# Antibody Fv variants against a Planococcus DUF1797 protein

The target is a DUF1797 domain-containing protein from Planococcus.

Target sequence: MKLESIRTFLSTLLEYRGVRITQTFNSEDGKTLIVQCEPSTGELVIREVSSGMAWEYKTLEEAAQFIDSYLHPETPKVNA

Starting Fv, numbered sequentially along each chain: VH: QVQLQESGPGLVKPSQTLSLTCSFSGFSVSEKFADAGWIRQPSGKGLEWLAYISWSDITDYNPSLKSRLTISKDTSKNQVSLKITSVTAADTAVYFCARDDFGTLDYWGQGTLVTVSS VL: DIQMTQSTSSLSASVGDRVTITCRASQRINNLLAWYQQKPGKAVKLLIYYANNLQSGVPSRFSGSGSGTDYTLTISSLQQEDFATYFCQQDKIYPVTFGQGTKLEIK

Here is the predicted structure of the unmutated complex.
């Protein structure tokens, strides 16, 4: 998924933040992020499904950059 | 080990306010991403989601019941509470609290029966 | 609201059977679906989250599959302790909603 598409999905999530909606992002290597917007603050809360790790970002651009880099790692090889 | 335990009055008269408390152990309700919710189940019926409170105290309610529900959190007691005003026989149910992990309810209490009767 | 439908309200099976329970959402839910096990007087237990992820401590005979609107819980070899009621739940859009349940009984 391209960064511009990520921005569009996040913009929609912020626009409809009065309705609690969960957005998903899937990577080619099988990772899934789920994203929610905190209604009162507009902060974007992101969780990685398999690891359970979670992050919070105050701006759309910060969240978009994180999602893009997390889903598109340059080298998929695992260090031993 | 995360554990949740509901506490309630057992019997409530119609028109009164029902107050429920959920006590957490093995987990703090003040932790980041520590969300909680309430669910009920009338006898022989399905599960009905009632309310949610986030780690940052954002609340959300089932729209069909919103005017009668209040969820709150007491971090000093590690507890989450639910109040339902103006109860009727339709509010007779087993009430569960649960930890809410991004919409998934990963730990539940064993439930407490509340009967609304004269 | 998103309606969750479990078309089978009760199912009879024997120990050792492969059991399949289905759940349908009224709209696409992007795998934002969980499966729960309920026994009388006990805490409800999460089995599967995000359609196909096994919760920690849940036996590997449980699995989840499906996509879009159609989802399935499978028990590959039924055990005595698996006789219970099973609920699906979506969390795509609040309020979260549950299927009506499928009661799994001893044949």
């Amino acid at each position: 998924m391209k960064l511009e598409s990520i921005r569009t999905f996040l913009s929609t999530l912020l626009e409809y933040r009065g309705v609690r909606i969960t957005q998903t992002f899937n990577s080619e290597d099988g990772k899934t992020l789920i994203v929610q917007c905190e209604p009162s603050t507009g902060e974007l809360v992101i969780r990685e499904v398999s690891s359970g790790m979670a992050w919070e970002y105050k701006t759309l651009e910060e969240a978009a950059q994180f999602i893009d880099s997390y889903l598109h790692p340059e080298t998929p090889k695992v260090n031993a | 080990q995360v554990q949740l335990q509901e506490s309630g009055p057992g019997l409530v008269k119609p028109s009164q306010t029902l107050s429920l408390t959920c006590s957490f152990s093995g987990f703090s309700v003040s932790e980041k991403f520590a969300d909680a919710g309430w669910i009920r189940q009338p006898s022989g019926k399905g599960l009905e989601w009632l309310a949610y409170i986030s780690w940052s105290d954002i609340t959300d309610y089932n729209p069909s019941l919103k005017s009668r529900l209040t969820i709150s959190k007491d971090t000093s007691k590690n507890q989450v509470s639910l109040k339902i005003t103006s109860v009727t026989a339709a509010d007779t149910a087993v009430y569960f609290c649960a930890r809410d992990d991004f919409g998934t309810l990963d730990y539940w209490g064993q439930g407490t029966l509340v009967t609304v009767s004269s | 609201d998103i309606q969750m439908t479990q078309s089978t309200s009760s199912l009879s099976a024997s120990v050792g059977d492969r059991v399949t329970i289905t759940c349908r959402a009224s709209q696409r839910i992007n795998n934002l679906l969980a499966w729960y096990q309920q026994k009388p007087g006990k805490a409800v237990k999460l089995l599967i989250y995000y359609a196909n992820n096994l919760q920690s401590g849940v036996p590997s005979r449980f699995s989840g599959s499906g996509s879009g609107t159609d989802y399935t819980l499978t028990i590959s070899s039924l055990q005595q302790e698996d006789f219970a009621t099973y609920f699906c739940q979506q969390d795509k859009i609040y309020p979260v909603t549950f299927g009506q349940g499928t009661k799994l009984e001893i044949k």

All structures and binding effects described here are computed predictions rather than measurements.

## The strand surface and light CDR3

Trial 1 makes the change light Leu32Phe, at a CDR1 leucine that rests against target Thr22, Thr24 and Ile34. It is predicted to give a much looser binder than the starting design, which remains the incumbent. The variant cannot be placed reliably on the target, possibly because a rigid ring fits this surface less well than a branched chain.

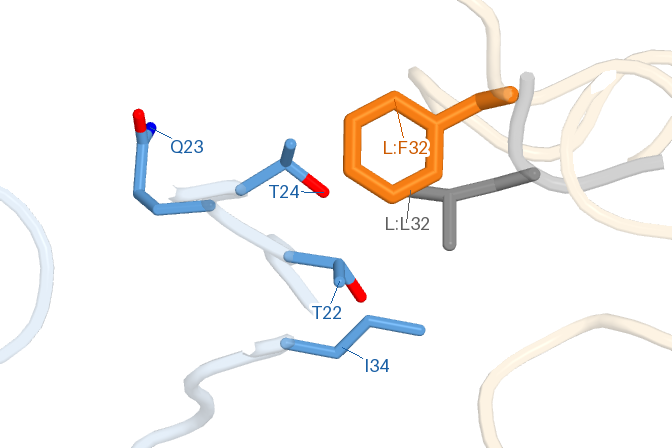
Light Leu32Phe, with the old side chain in gray, the new one in orange and target Thr22, Gln23, Thr24 and Ile34 in blue. Each close-up shows one of several predicted models, with close polar atoms joined by dashes; a bond that most other predictions lack is treated as absent in the text.

Trial 2, heavy Phe102Ala, changes a CDR3 ring that lies across target Val45, Ile46, Arg47 and Ala54. With it applied, predicted binding is greatly reduced. No dependable bound arrangement emerges; a methyl group probably covers too little of this largely hydrophobic patch.

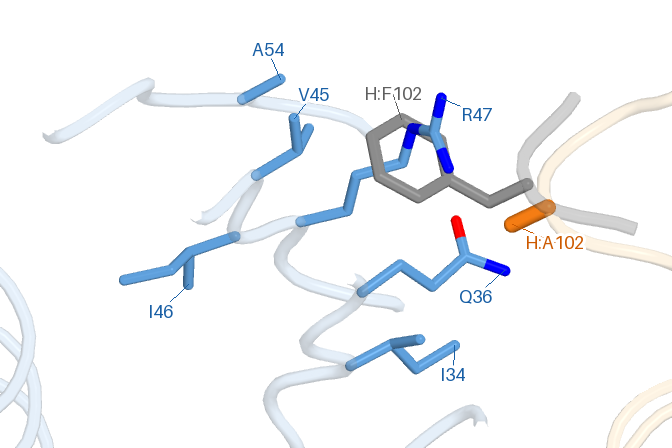
Heavy Phe102Ala beside target Val45, Ile46, Arg47 and Ala54.

Trial 3 is light Lys92Leu, where the lysine's backbone hydrogen bonds to that of target Thr22. This form is expected to grip the target far less tightly. Its placement is uncertain, and the original contact does not explain the loss, since leucine offers the same backbone.

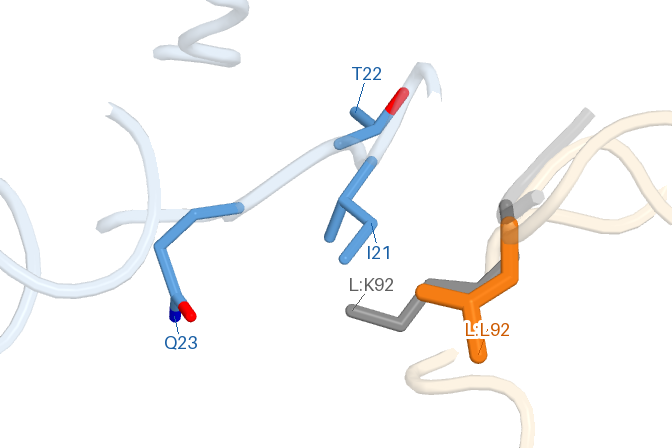
Light Lys92Leu near target Ile21, Thr22 and Gln23.

Trial 4, light Tyr94Phe, alters a tyrosine that leans on target Arg20 and pairs with it backbone to backbone. The change is predicted to loosen binding, and the variant has no well-defined bound position. Only the hydroxyl is removed, which suggests that a polar group is useful here.

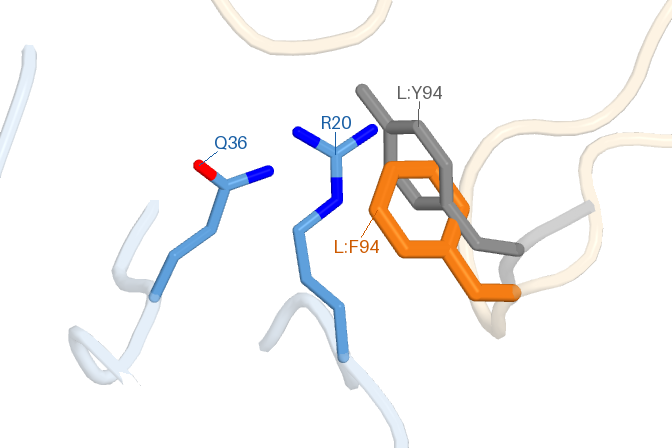
Light Tyr94Phe with target Arg20 and Gln36.

## Heavy CDR2 and the two CDR3 loops

Trial 5 is heavy Ile58Ser, at an isoleucine touching Pro39 in a target loop. With it applied, modelled binding is greatly enhanced, and the variant becomes the incumbent. Serine keeps the proline contact and hydrogen bonds to target Glu38 and to both the side chain and backbone of target Ser40. Heavy Ser54 also gains a bond to target Glu38, and the heavy Ser56 backbone one to target Ser40. A small hydroxyl side chain seems to let the two loops form a close polar network.

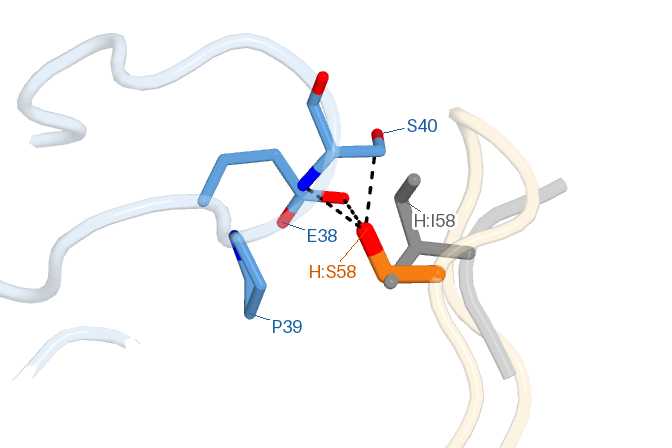
Heavy Ile58Ser beside target Glu38, Pro39 and Ser40.

Trial 6 combines heavy Phe102Glu with light Lys92Gln. In the incumbent, the ring covers target Ile34, Val45, Arg47 and Ala54, while the lysine's backbone pairs with target Thr22. This form is predicted to hold the target much less tightly, and its contacts cannot be assigned reliably. A charge on the hydrophobic patch may be costly, but either change could be responsible.

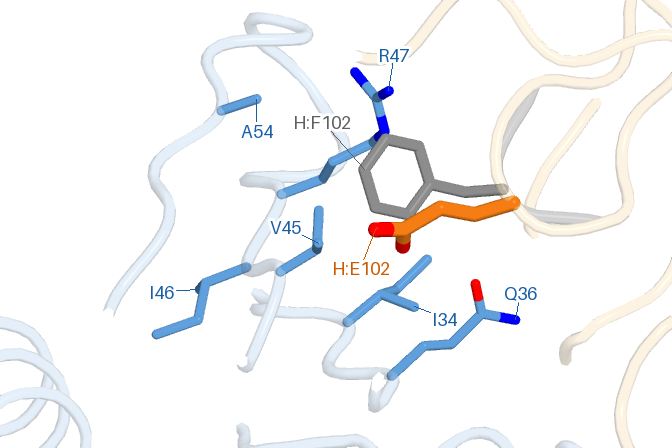
Heavy Phe102Glu with target Ile34, Val45, Arg47 and Ala54.

Trial 7, light Asp91Gly, removes the side chain of a residue whose backbone bonds to target Thr22. The computed binder is neither tighter nor looser, so the incumbent stays. Glycine keeps that bond, while heavy Phe102 trades target Ala54 for Gln36 and Ile46. The aspartate side chain appears dispensable.

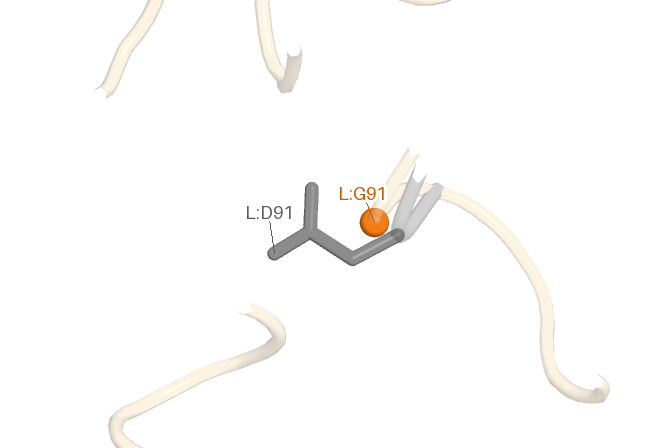
Light Asp91Gly, with no target residue close enough to be drawn.

Trial 8 is heavy Asp60Phe, at an aspartate that only grazes target Arg20. With this change, binding is expected to be enhanced, and it is carried forward. The ring settles against target Arg20 and Pro39, although heavy Tyr52 loses its contacts with that arginine. The gain may come from adding nonpolar surface, or from removing a negative charge from the loop that faces target Glu38.

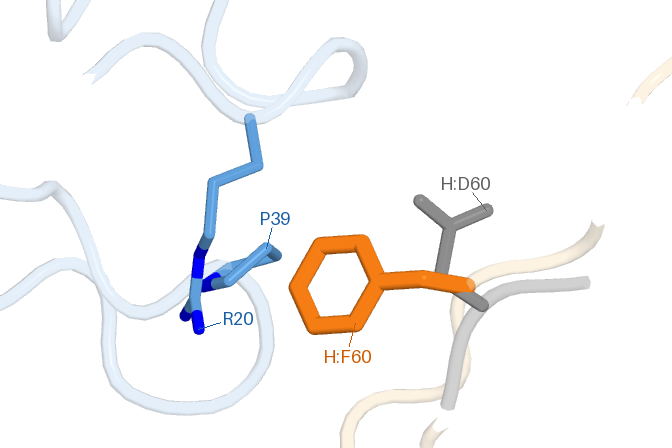
Heavy Asp60Phe next to target Arg20 and Pro39.

Trial 9, heavy Ser58Met, replaces the serine that touches target Pro39 and bonds to Glu38 and Ser40. The methionine form has a far weaker predicted grip. It lies against target Pro39 and Ser40 without the hydrogen bonds, and the heavy Ser56 backbone loses its bond as well. As with isoleucine, nonpolar bulk is apparently no substitute for the hydroxyl.

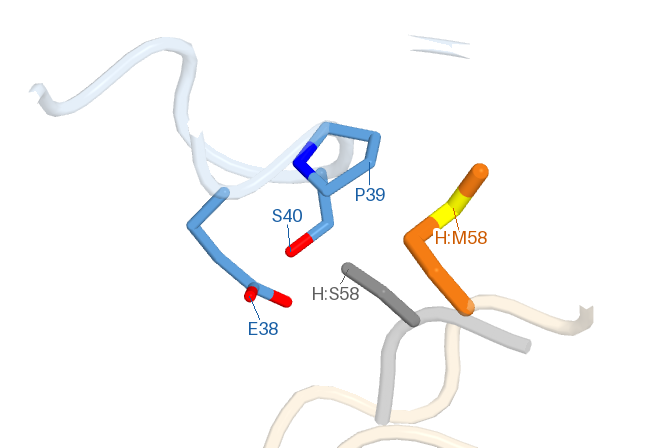
Heavy Ser58Met beside target Glu38, Pro39 and Ser40.

## The light-chain side

Trial 10 makes light Leu32His, at the leucine covering target Thr22, Thr24 and Ile34. Relative to the incumbent, it is modelled as a much looser binder. Histidine still touches target Thr22 and Ile34 and hydrogen bonds to Thr24, but heavy Phe60 comes away from target Arg20 and Pro39. Both rings tried here fare poorly, perhaps because their shape disturbs how the whole Fv sits.

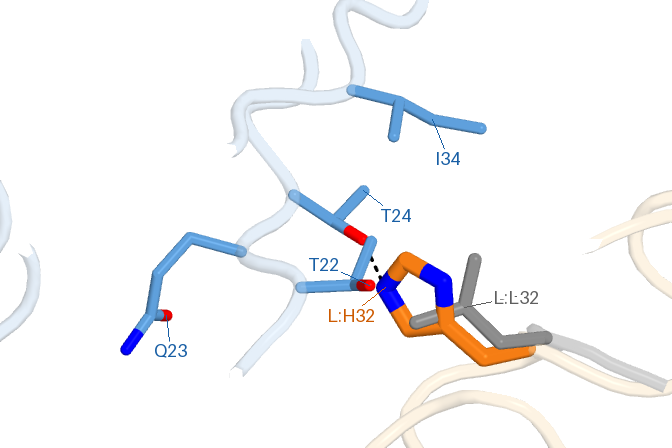
Light Leu32His with target Thr22, Gln23, Thr24 and Ile34.

Trial 11 is light Tyr50Ile, at a CDR2 tyrosine resting on target Thr32 and Val49. Predicted binding is maintained, and the incumbent keeps tyrosine. Isoleucine holds target Val49 and reaches Ile34 instead of Thr32, so one nonpolar contact seems to stand in for another.

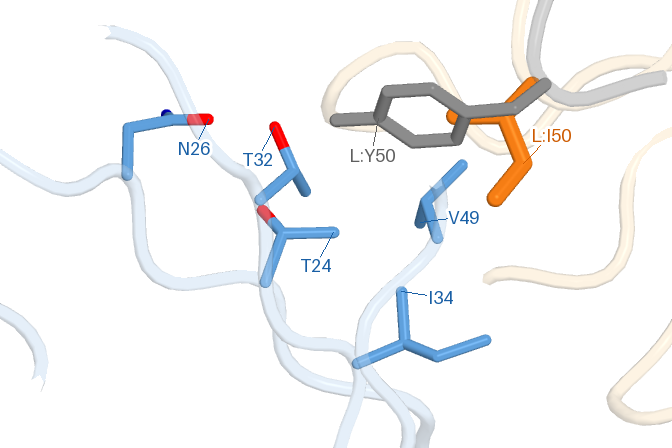
Light Tyr50Ile near target Thr32, Ile34 and Val49.

Trial 12, light Ile93Asp, changes a residue that sits against target Ile21. This form is computed to grip less tightly. Aspartate only skims target Arg20, Ile21 and Thr22, probably because a short, charged side chain prefers water to a hydrophobic partner.

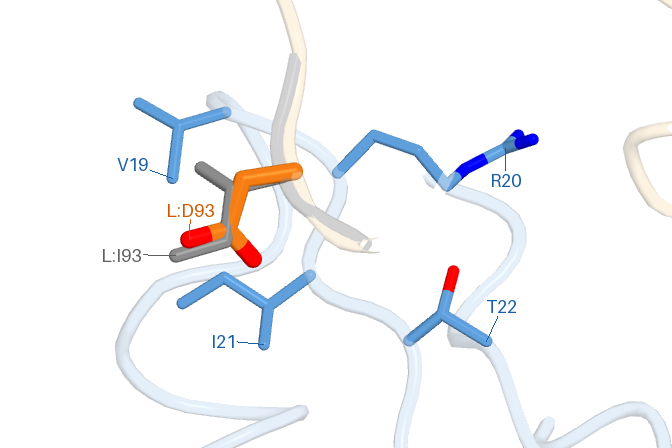
Light Ile93Asp beside target Val19, Arg20, Ile21 and Thr22.

## Around target Arg47 and Arg20

Trial 13 pairs heavy Ala34Tyr with light Asp91Gly. The alanine has no consistent target contact, and the aspartate's backbone bonds to target Thr22. Together the changes are predicted to make a tighter binder, and both enter the incumbent. Tyrosine just brushes target Arg47 and glycine keeps the backbone bond. Heavy Lys32 gains packing against target Glu56 and heavy Phe102 against target Gln36, though heavy Asp35 now lies near the like charge of target Glu38. The neutral result of trial 7 hints that the tyrosine matters, perhaps by supporting neighboring loops, but it is never tested alone.

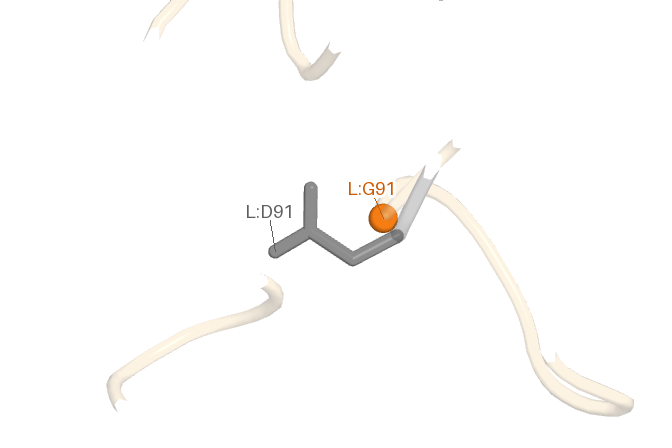
Light Asp91Gly, with no target residue near enough to appear.

Trial 14 is heavy Phe102Gln, at the ring now spanning target Ile34, Gln36, Val45, Ile46 and Arg47. With it applied, modelled binding is reduced. Glutamine retains target Ile34, Gln36 and Arg47 and hydrogen bonds to the arginine, but leaves Val45 and Ile46. The new bond apparently does not repay the lost hydrophobic coverage.

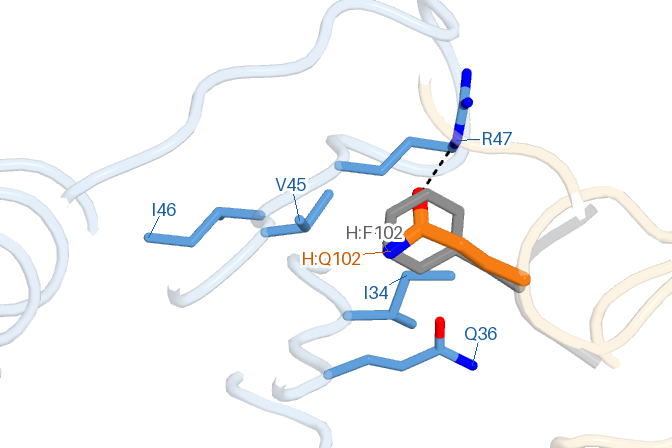
Heavy Phe102Gln among target Ile34, Gln36, Val45, Ile46 and Arg47.

Trial 15, light Tyr94Ser, replaces the tyrosine that lies against target Arg20 and pairs with its backbone. The serine form is expected to grip just as tightly, and it is not carried forward. It preserves both interactions and adds a hydrogen bond to the arginine's backbone. Alongside trial 4, this suggests that the hydroxyl matters more than the ring, although the two trials start from different incumbents.

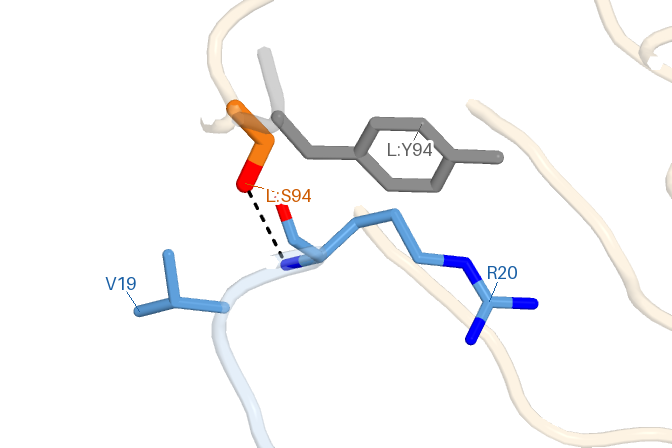
Light Tyr94Ser next to target Val19 and Arg20.

Trial 16 combines heavy Val29Ile, at a position without lasting target contact, and heavy Phe60Leu, at the ring against target Arg20 and Pro39. The predicted binder is neither tighter nor looser, so the incumbent stands. The isoleucine also makes no lasting contact, and the leucine only grazes target Gly18, Val19 and Arg20. Heavy Tyr52 recovers its packing and hydrogen bond with that arginine, which may compensate.

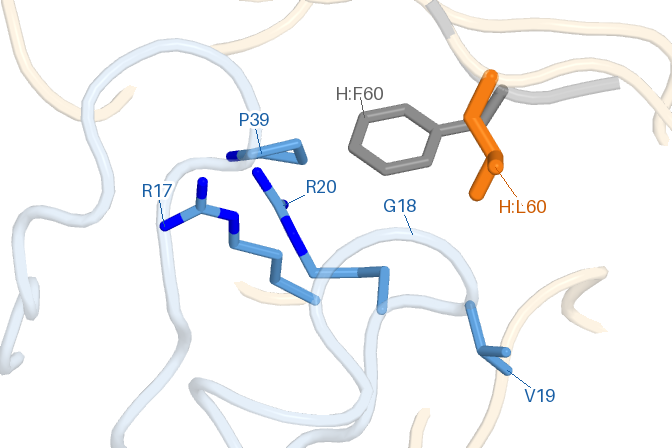
Heavy Phe60Leu with target Gly18, Val19, Arg20 and Pro39.

Trial 17 applies heavy Phe60Leu alone, replacing the same ring beside target Arg20 and Pro39. Computed binding is maintained, and the incumbent is unchanged. Leucine again makes only glancing contact, and heavy Tyr52 again returns to target Arg20. The gain in trial 8 therefore seems to owe more to exchanging aspartate for a nonpolar residue than to the ring itself.

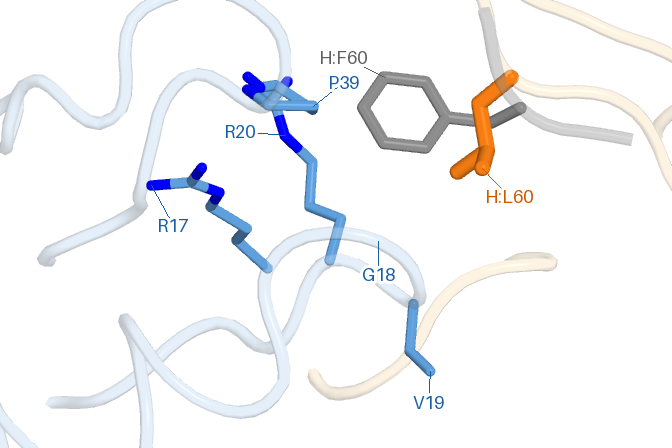
Heavy Phe60Leu near target Arg17, Gly18, Val19, Arg20 and Pro39.

## The whole interface

The best design of the series is the incumbent from trial 13, carrying heavy Ala34Tyr, Ile58Ser and Asp60Phe with light Asp91Gly. It is predicted to bind far better than the start, and its interface is modelled with confidence.

Final Fv: VH: QVQLQESGPGLVKPSQTLSLTCSFSGFSVSEKFYDAGWIRQPSGKGLEWLAYISWSDSTFYNPSLKSRLTISKDTSKNQVSLKITSVTAADTAVYFCARDDFGTLDYWGQGTLVTVSS VL: DIQMTQSTSSLSASVGDRVTITCRASQRINNLLAWYQQKPGKAVKLLIYYANNLQSGVPSRFSGSGSGTDYTLTISSLQQEDFATYFCQQGKIYPVTFGQGTKLEIK

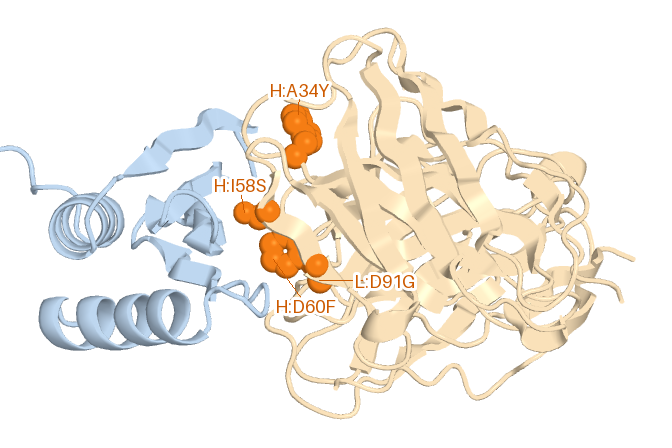
The final complex, with the target in pale blue, the binder in pale orange and the side chains that differ from the start as orange spheres.

On the target's strands, the predictions favor well-fitted hydrophobic side chains. Heavy 102 does best with phenylalanine across target Ile34, Val45, Ile46 and Arg47, and small or polar replacements are best avoided. Light 32 prefers leucine to either ring tried, whereas light 50 accepts tyrosine or isoleucine. Salt bridges from heavy Lys32 to target Glu56 and from heavy Asp101 to target Arg47 accompany this packing, though no trial tests them.

At the target's Glu38 to Ser40 loop, the predictions favor small hydrogen-bonding residues: serine at heavy 58, alongside heavy Ser54 and Ser56, rather than isoleucine or methionine. Nearby, heavy 60 is better served by phenylalanine or leucine than by aspartate.

Along target Val19 to Thr22, they favor preserving the backbone hydrogen bonds of light CDR3, with lysine kept at light 92, a hydrophobic rather than acidic residue at light 93, and tyrosine or serine rather than phenylalanine at light 94. Light Gly91 and heavy Tyr34 are best kept together, since their predicted benefit is seen only as a pair.